# Substitutions in a minibinder against a folate pathway pyrophosphokinase

A phenylalanine on a strand, flanked by loops and charged side chains, marks the binder's site on 2-amino-4-hydroxy-6-hydroxymethyldihydropteridine pyrophosphokinase from Gammaproteobacteria. The starting design is a 78-residue minibinder with two helices. All structures and outcomes here are computed, not measured, and real binding may differ.

Target sequence: MGRAWISIGSNIDAEANVRSALDALHARYAPLALSPIYRSSAVGFEGEDFLNLVVAFDTTEEPLLLHDRLHAIESAHGRQRGGAKFAPRPLDLDLLLYDDRVLSAEGLELPRAEILHYAFVLRPLAELDPDLRHPLTGETMAALWSAFDSGEQRLWPSGMEWHPPVRR

Starting binder sequence: DDDDEDDEKMLRFLEFKKKRFERMIKSMLKRIKALLEKRERGEFSEKDEKALPRMEKSLRRVIERYQEFLEDFREFLR

Co-folded model of the target and the binder:
Amino acid sequence: MGRAWISIGSNIDAEANVRSALDALHARYAPLALSPIYRSSAVGFEGEDFLNLVVAFDTTEEPLLLHDRLHAIESAHGRQRGGAKFAPRPLDLDLLLYDDRVLSAEGLELPRAEILHYAFVLRPLAELDPDLRHPLTGETMAALWSAFDSGEQRLWPSGMEWHPPVRR
Amino acid sequence: DDDDEDDEKMLRFLEFKKKRFERMIKSMLKRIKALLEKRERGEFSEKDEKALPRMEKSLRRVIERYQEFLEDFREFLR
């Protein structure tokens, strides 16, 4: 049994895709702990804002299996073009942390580099688990967020809510 | 046409991800530079000695991810 933290993001039909991703994660890994759902924007970019949040859950799946399953969820939301040679996905599901593991294999890197460089990852993560320590820096997520220079990274609450699907 | 709208949304998504990659790489380079300056000043701790090679390795992997992303982006534009 290990605990995983996942970054979820989308800016293409973002509410629908985020809700679908949460439903899929809930079906397999309930109960889920969620951060607030944020909007984020790129400076100078005209288009839909990103929706971003962090989700945590306990699992018996090892990090590589979990990574593969997250990839499968992303692919289920992917668009096919000209046969599937390239299928960019409107949904990002990134494994950020798995307990205190340090791992690099088969496209998976733990702790994920984005934690230290993106406000839309670090802020929700720090709100969800402020006392959690980064495996490499040794600092708590709260301390990392307090020292974080957001620069031009804008982030604000979305107002979006998700509730687990109602059981029968 | 629905395919044209989907392509436009996907292009905007890809351009946004490109900017995010570029910002992350710039941020990682800035942190590595700061550690190298600490070493030059004689302020390099045992923690810093362990951190620098990890950060360099992580940067290499992020650059590899960026290069793969750019190839996918080029294919989309084809």

Each variant is compared with the parent sequence, the best design up to that point.

## R65Y

Checked in silico, R65Y looks like a major downgrade. Binder Arg65, on helix 2, forms a salt bridge with target Glu114, despite lying near the like charge of target Arg112. With tyrosine, the model cannot place the binder reliably. Losing the charge pair or adding a rigid ring may be responsible, and Arg65 stays.

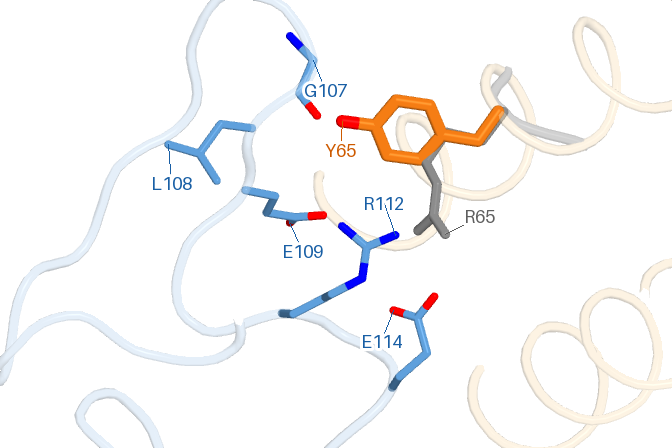
R65Y laid onto the parent's pose near target Glu109, Arg112 and Glu114, with the old side chain gray, the new one orange and target residues blue. Only one of the repeated predictions is pictured each time, with dashes for its possible hydrogen bonds; the text counts only contacts that most of the models share.

## F13Y and R31M

When F13Y and R31M are introduced, predicted binding is essentially unchanged. On helix 1, binder Phe13 packs against target Asn11, Ile12, Phe50, Arg89 and Pro90, whereas Tyr13 shows a hydrogen bond to target Asp92 instead. Binder Arg31 only grazes target Leu116 and His117, while Met31 rests against His117. Binder Arg20 also loses its packing on target Phe50. Gains and losses may cancel, and neither substitution is kept.

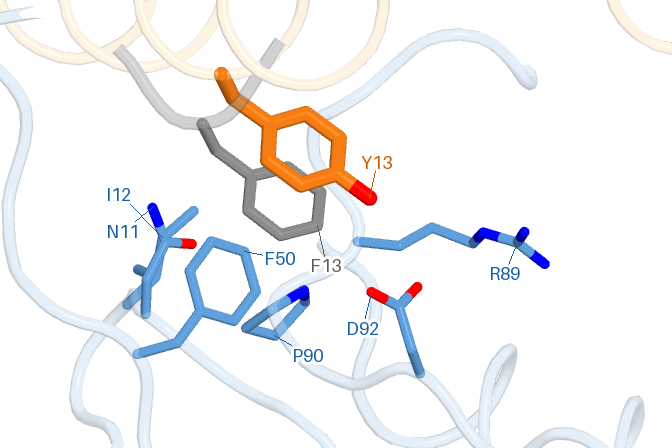
F13Y with target Asn11, Ile12, Phe50, Arg89, Pro90 and Asp92.

## D7E and K17S

If D7E and K17S were made, binding would be expected to suffer badly. Both alter helix 1 salt bridges, from binder Asp7 to target Arg79 and from binder Lys17 to target Asp92, and no dependable complex emerges. Glutamate keeps its charge while serine loses both charge and reach, so K17S is the likelier cause, though it is not tested alone. The parent sequence stands.

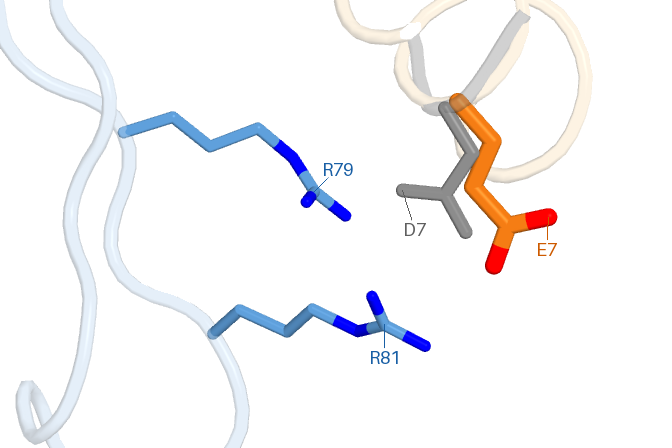
D7E laid onto the parent's pose beside target Arg79 and Arg81.

## K47L and R65W

Introduced into the parent sequence, K47L and R65W produce a large loss in predicted binding. Binder Lys47, on helix 2, merely brushes target Thr137, while binder Arg65 pairs with target Glu114. The variant's placement is uncertain, and it is dropped. The resemblance to R65Y suggests that an aromatic ring suits position 65 poorly, although K47L may contribute.

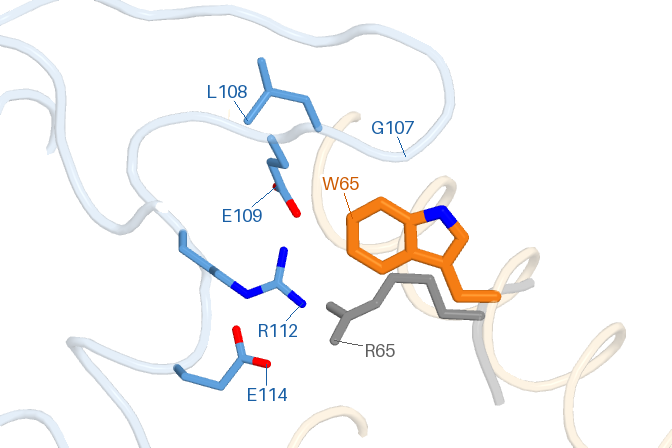
R65W near target Glu109, Arg112 and Glu114.

## A51L

In silico, A51L looks like a wash. Binder Ala51, on helix 2, has no lasting target contact, and leucine only just reaches target Leu136. This probably buries too little nonpolar surface to matter, and alanine stays.

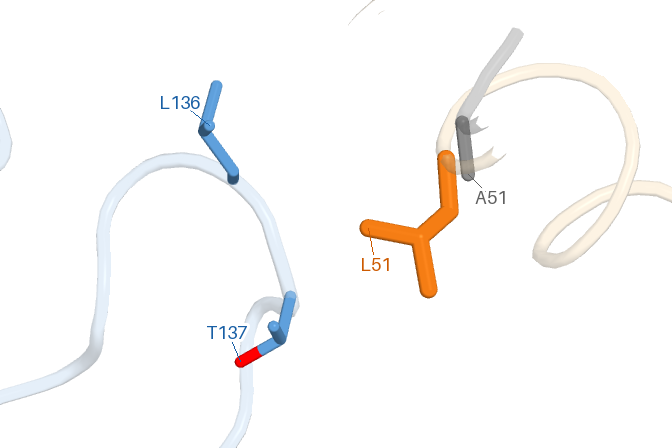
A51L beside target Leu136 and Thr137.

## D72I

When D72I is introduced, modelled binding remains about the same. Binder Asp72, on helix 2, lies against target Phe86. Isoleucine might seem a natural partner for that ring, but it makes no stable contact. The original contact appears dispensable, and the parent sequence is unchanged.

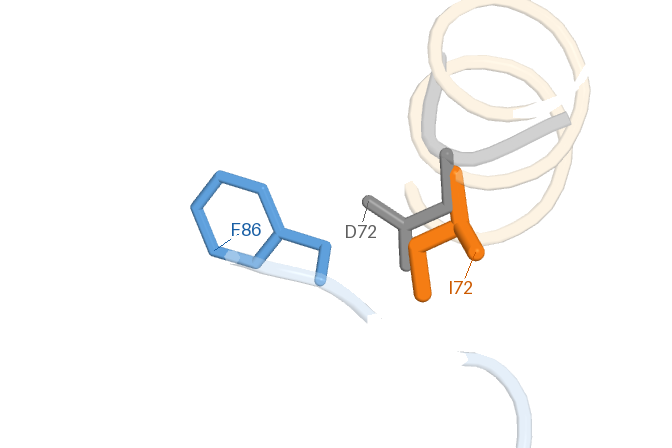
D72I beside target Phe86.

## F16A

If F16A were made, binding would be expected to improve. Binder Phe16, on helix 1, packs against target Ser41, Ala42, Phe45 and Phe50, and alanine keeps only Phe50. Lost contacts do not explain a gain, but the large ring may crowd this spot and keep the helix from settling. F16A enters the parent sequence.

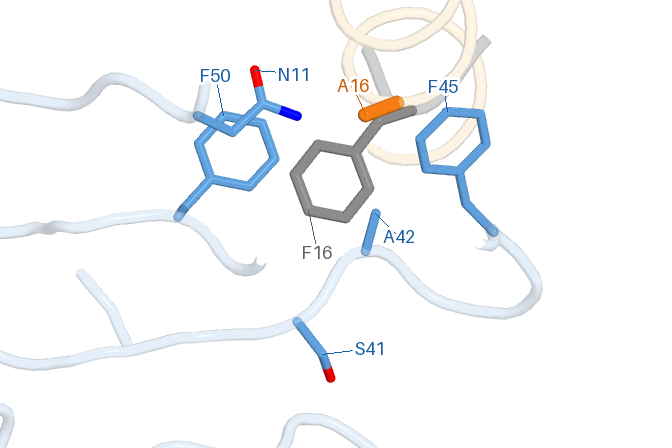
F16A with target Ser41, Ala42, Phe45 and Phe50.

## D3L and R12N

Introduced together, D3L and R12N produce a gain in predicted binding. Binder position 3, in the N-terminal loop, has no persistent target contact as either residue. On helix 1, binder Arg12 grazes target Asn11, and Asn12 lightly touches both Asn11 and target Phe45. Farther away, binder Asp72 and Glu75 gain packing on target Phe86. The local contacts say little about which substitution helps, and both are carried forward.

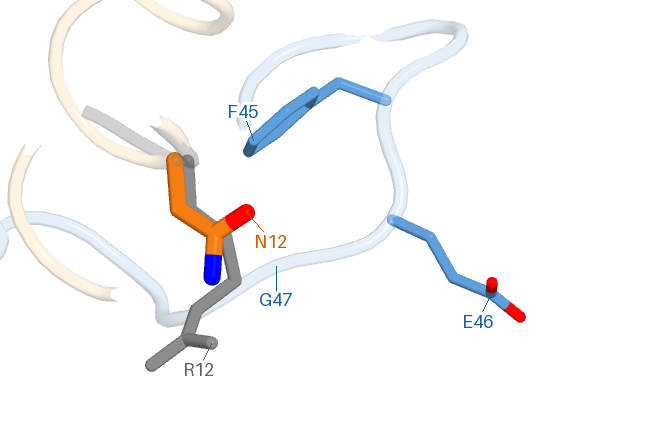
R12N near target Phe45, Glu46 and Gly47.

## R23L

Checked in silico, R23L looks like an upgrade. Binder Arg23, on helix 1, packs against target Gln153. Leucine keeps that contact and adds target Tyr118, while binder Asp6 loses packing on target Arg79. A compact nonpolar side chain probably suits the tyrosine ring better than a long charged one. R23L is kept.

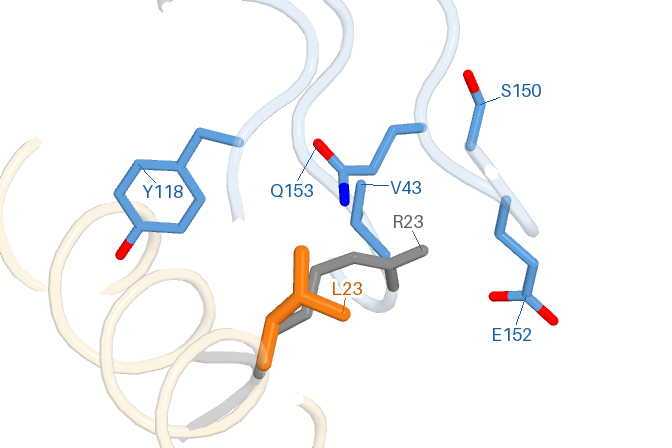
R23L with target Val43, Tyr118 and Gln153.

## F13Y and M24L

When F13Y and M24L are introduced, predicted binding improves. This time binder Tyr13 retains the phenylalanine's packing, including target Ile12 and Phe50, and adds hydrogen bonds to target Asp92 and the backbone of target Arg89. Farther along helix 1, Leu24 keeps methionine's contacts with target Glu114, His117 and Tyr118 but releases Ala113.

Binder Met28 picks up target Ala113, and binder Lys19 gains target Gly44. Polar bonds added without sacrificing packing are a plausible benefit, but neither substitution is isolated. Both join the parent sequence.

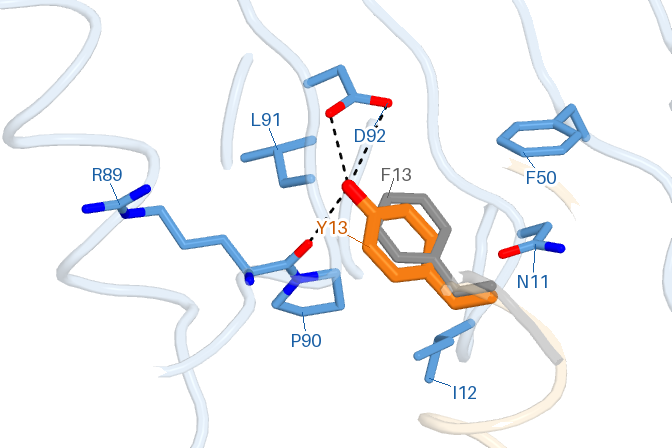
F13Y with target Ile12, Phe50, Arg89, Pro90 and Asp92.

## R31Q

If R31Q were made, predicted binding would hardly move. Binder Arg31, on helix 1, now has no consistent target contact, while glutamine packs against target His117. As with methionine earlier, reaching this ring brings no evident benefit, perhaps because binder residues 24, 27 and 28 already cover it. Arg31 stays.

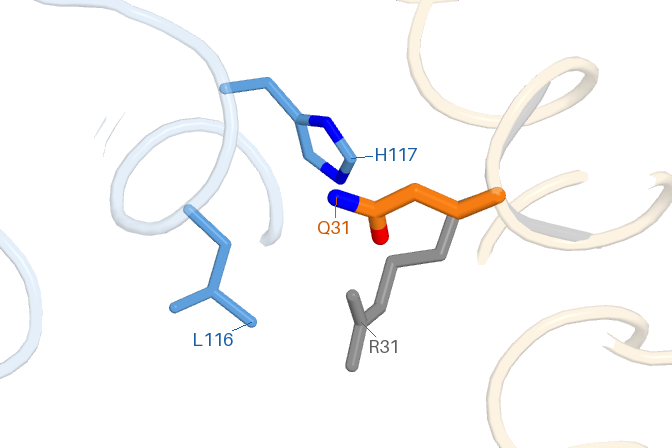
R31Q beside target Leu116 and His117.

## L3D and D6A

Introduced into the parent sequence, L3D and D6A produce no net change in computed binding. Binder position 3 remains free of regular target contact. On helix 1, alanine removes the faint touch of binder Asp6 on target Arg79, and binder Asp72 also leaves target Phe86. Both substituted positions seem peripheral, and neither change is kept.

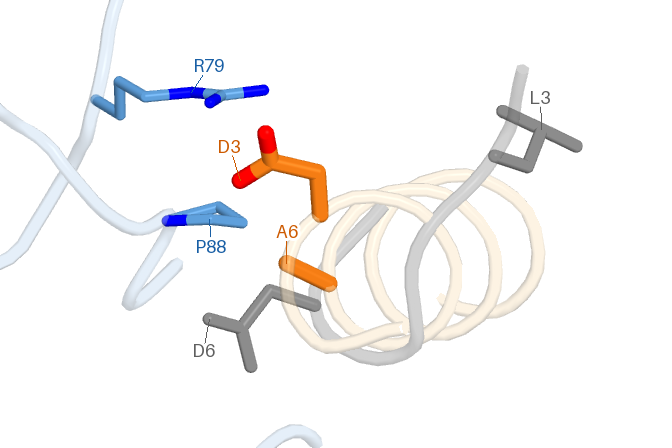
D6A and L3D with target Arg79 and Pro88.

## R61S

In silico, R61S looks roughly neutral. Binder Arg61, on helix 2, packs against target Ser104 and Glu109, with a hydrogen bond to the former and a salt bridge to the latter. Serine only skims Glu109, and binder Leu23 loses target Tyr118. The contacts do not explain this tolerance, though exposed charge pairs often contribute little because water competes for them. Arg61 stays.

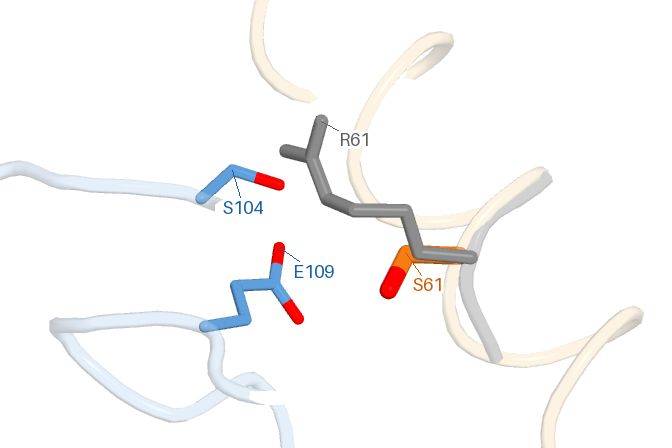
R61S beside target Ser104 and Glu109.

## A51L in the updated parent sequence

When A51L is introduced again, predicted binding is essentially unchanged. Where binder Ala51 makes no firm contact, leucine now packs against target Leu136, and binder Lys47 gains a hydrogen bond to the backbone of target Thr137. However, binder Arg61 loses its salt bridge to target Glu109, and binder Asp72 loses target Phe86. Helix 2 may simply be trading contacts, and alanine is retained.

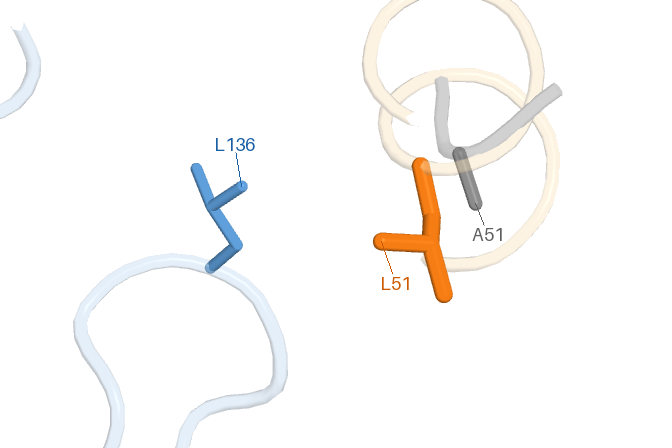
A51L beside target Leu136.

## L24E

If L24E were made, binding would be expected to weaken severely. Binder Leu24 lies against target Glu114, His117 and Tyr118, and with glutamate the model finds no trustworthy arrangement. Burying a carboxylate against those rings, next to another negative charge, is probably costly. Leu24 stays.

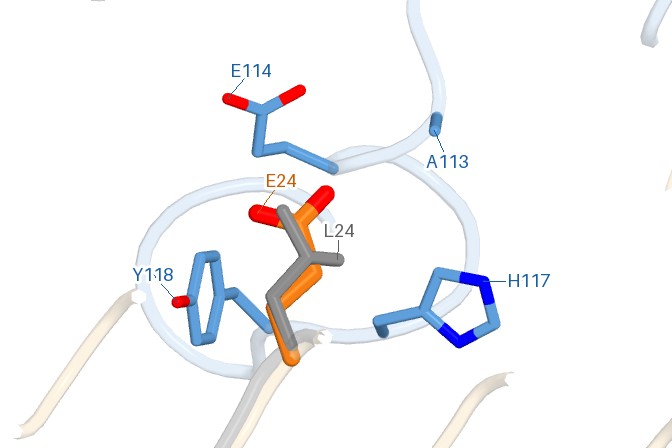
L24E laid onto the parent's pose near target Ala113, Glu114, His117 and Tyr118.

## S58Q

Introduced into the parent sequence, S58Q produces no net change in predicted binding. Binder Ser58, on helix 2, hydrogen-bonds to target Glu109, whereas glutamine packs against it. One modest contact seems to replace another, and serine is retained.

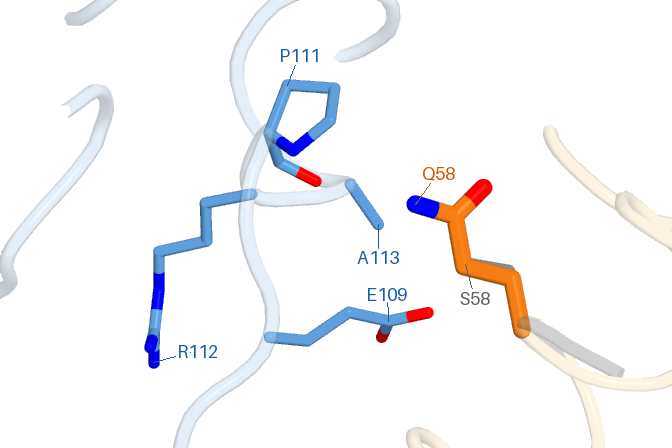
S58Q with target Glu109, Pro111, Arg112 and Ala113.

## A16I

Checked in silico, A16I looks like a wash. Binder Ala16 now packs against target Phe45 and Phe50, while isoleucine contacts target Ala42 and Phe50. Binder Asn12 gains a hydrogen bond to target Asn11, and binder Lys19 loses target Gly44. There appears to be room for a branched side chain, with no reward for filling it. Ala16 stays.

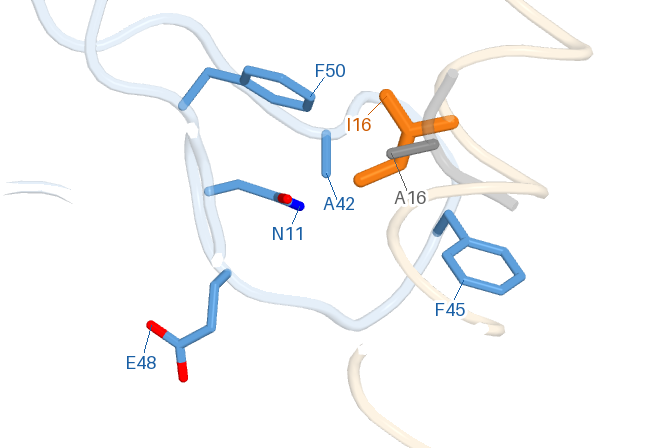
A16I with target Ala42, Phe45 and Phe50.

## The resulting design

The best design carries D3L, R12N, F13Y, F16A, R23L and M24L. Its interface is confidently modelled, and it is predicted to bind far better than the starting design.

Final binder sequence: DDLDEDDEKMLNYLEAKKKRFELLIKSMLKRIKALLEKRERGEFSEKDEKALPRMEKSLRRVIERYQEFLEDFREFLR

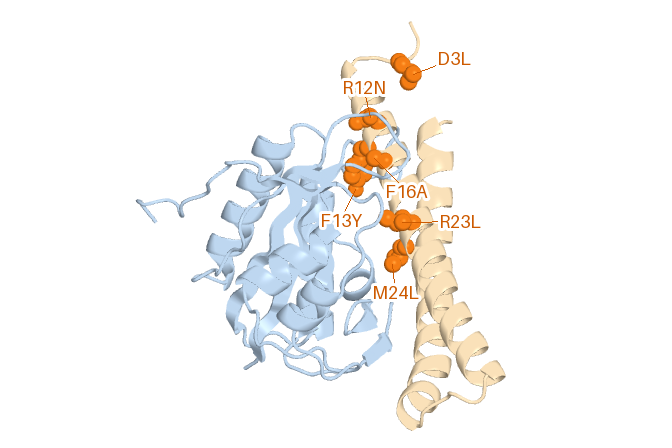
The whole final complex, with the target pale blue, the binder pale orange and side chains that differ from the start as orange spheres.

## What this target wants from a binder

The predictions favor an interface carried mainly by helix 1. Binder position 13 suits an aromatic ring against target Ile12 and Phe50, with tyrosine also reaching target Asp92. Position 16 does better with alanine than phenylalanine, and isoleucine is tolerated. Leucines at 23 and 24 suit the surface around target Tyr118. Binder Arg20 links these patches through target Phe50, Tyr118 and Phe120, although it is never varied.

The models also favor preserving binder Arg65 opposite target Glu114 and the jointly tested pairs of binder Asp7 with target Arg79 and binder Lys17 with target Asp92. Binder positions 31, 51, 58, 61 and 72 tolerate the substitutions tried without predicted gain. The choices to avoid are a negative charge at 24, an aromatic ring at 65 and a bulky ring at 16.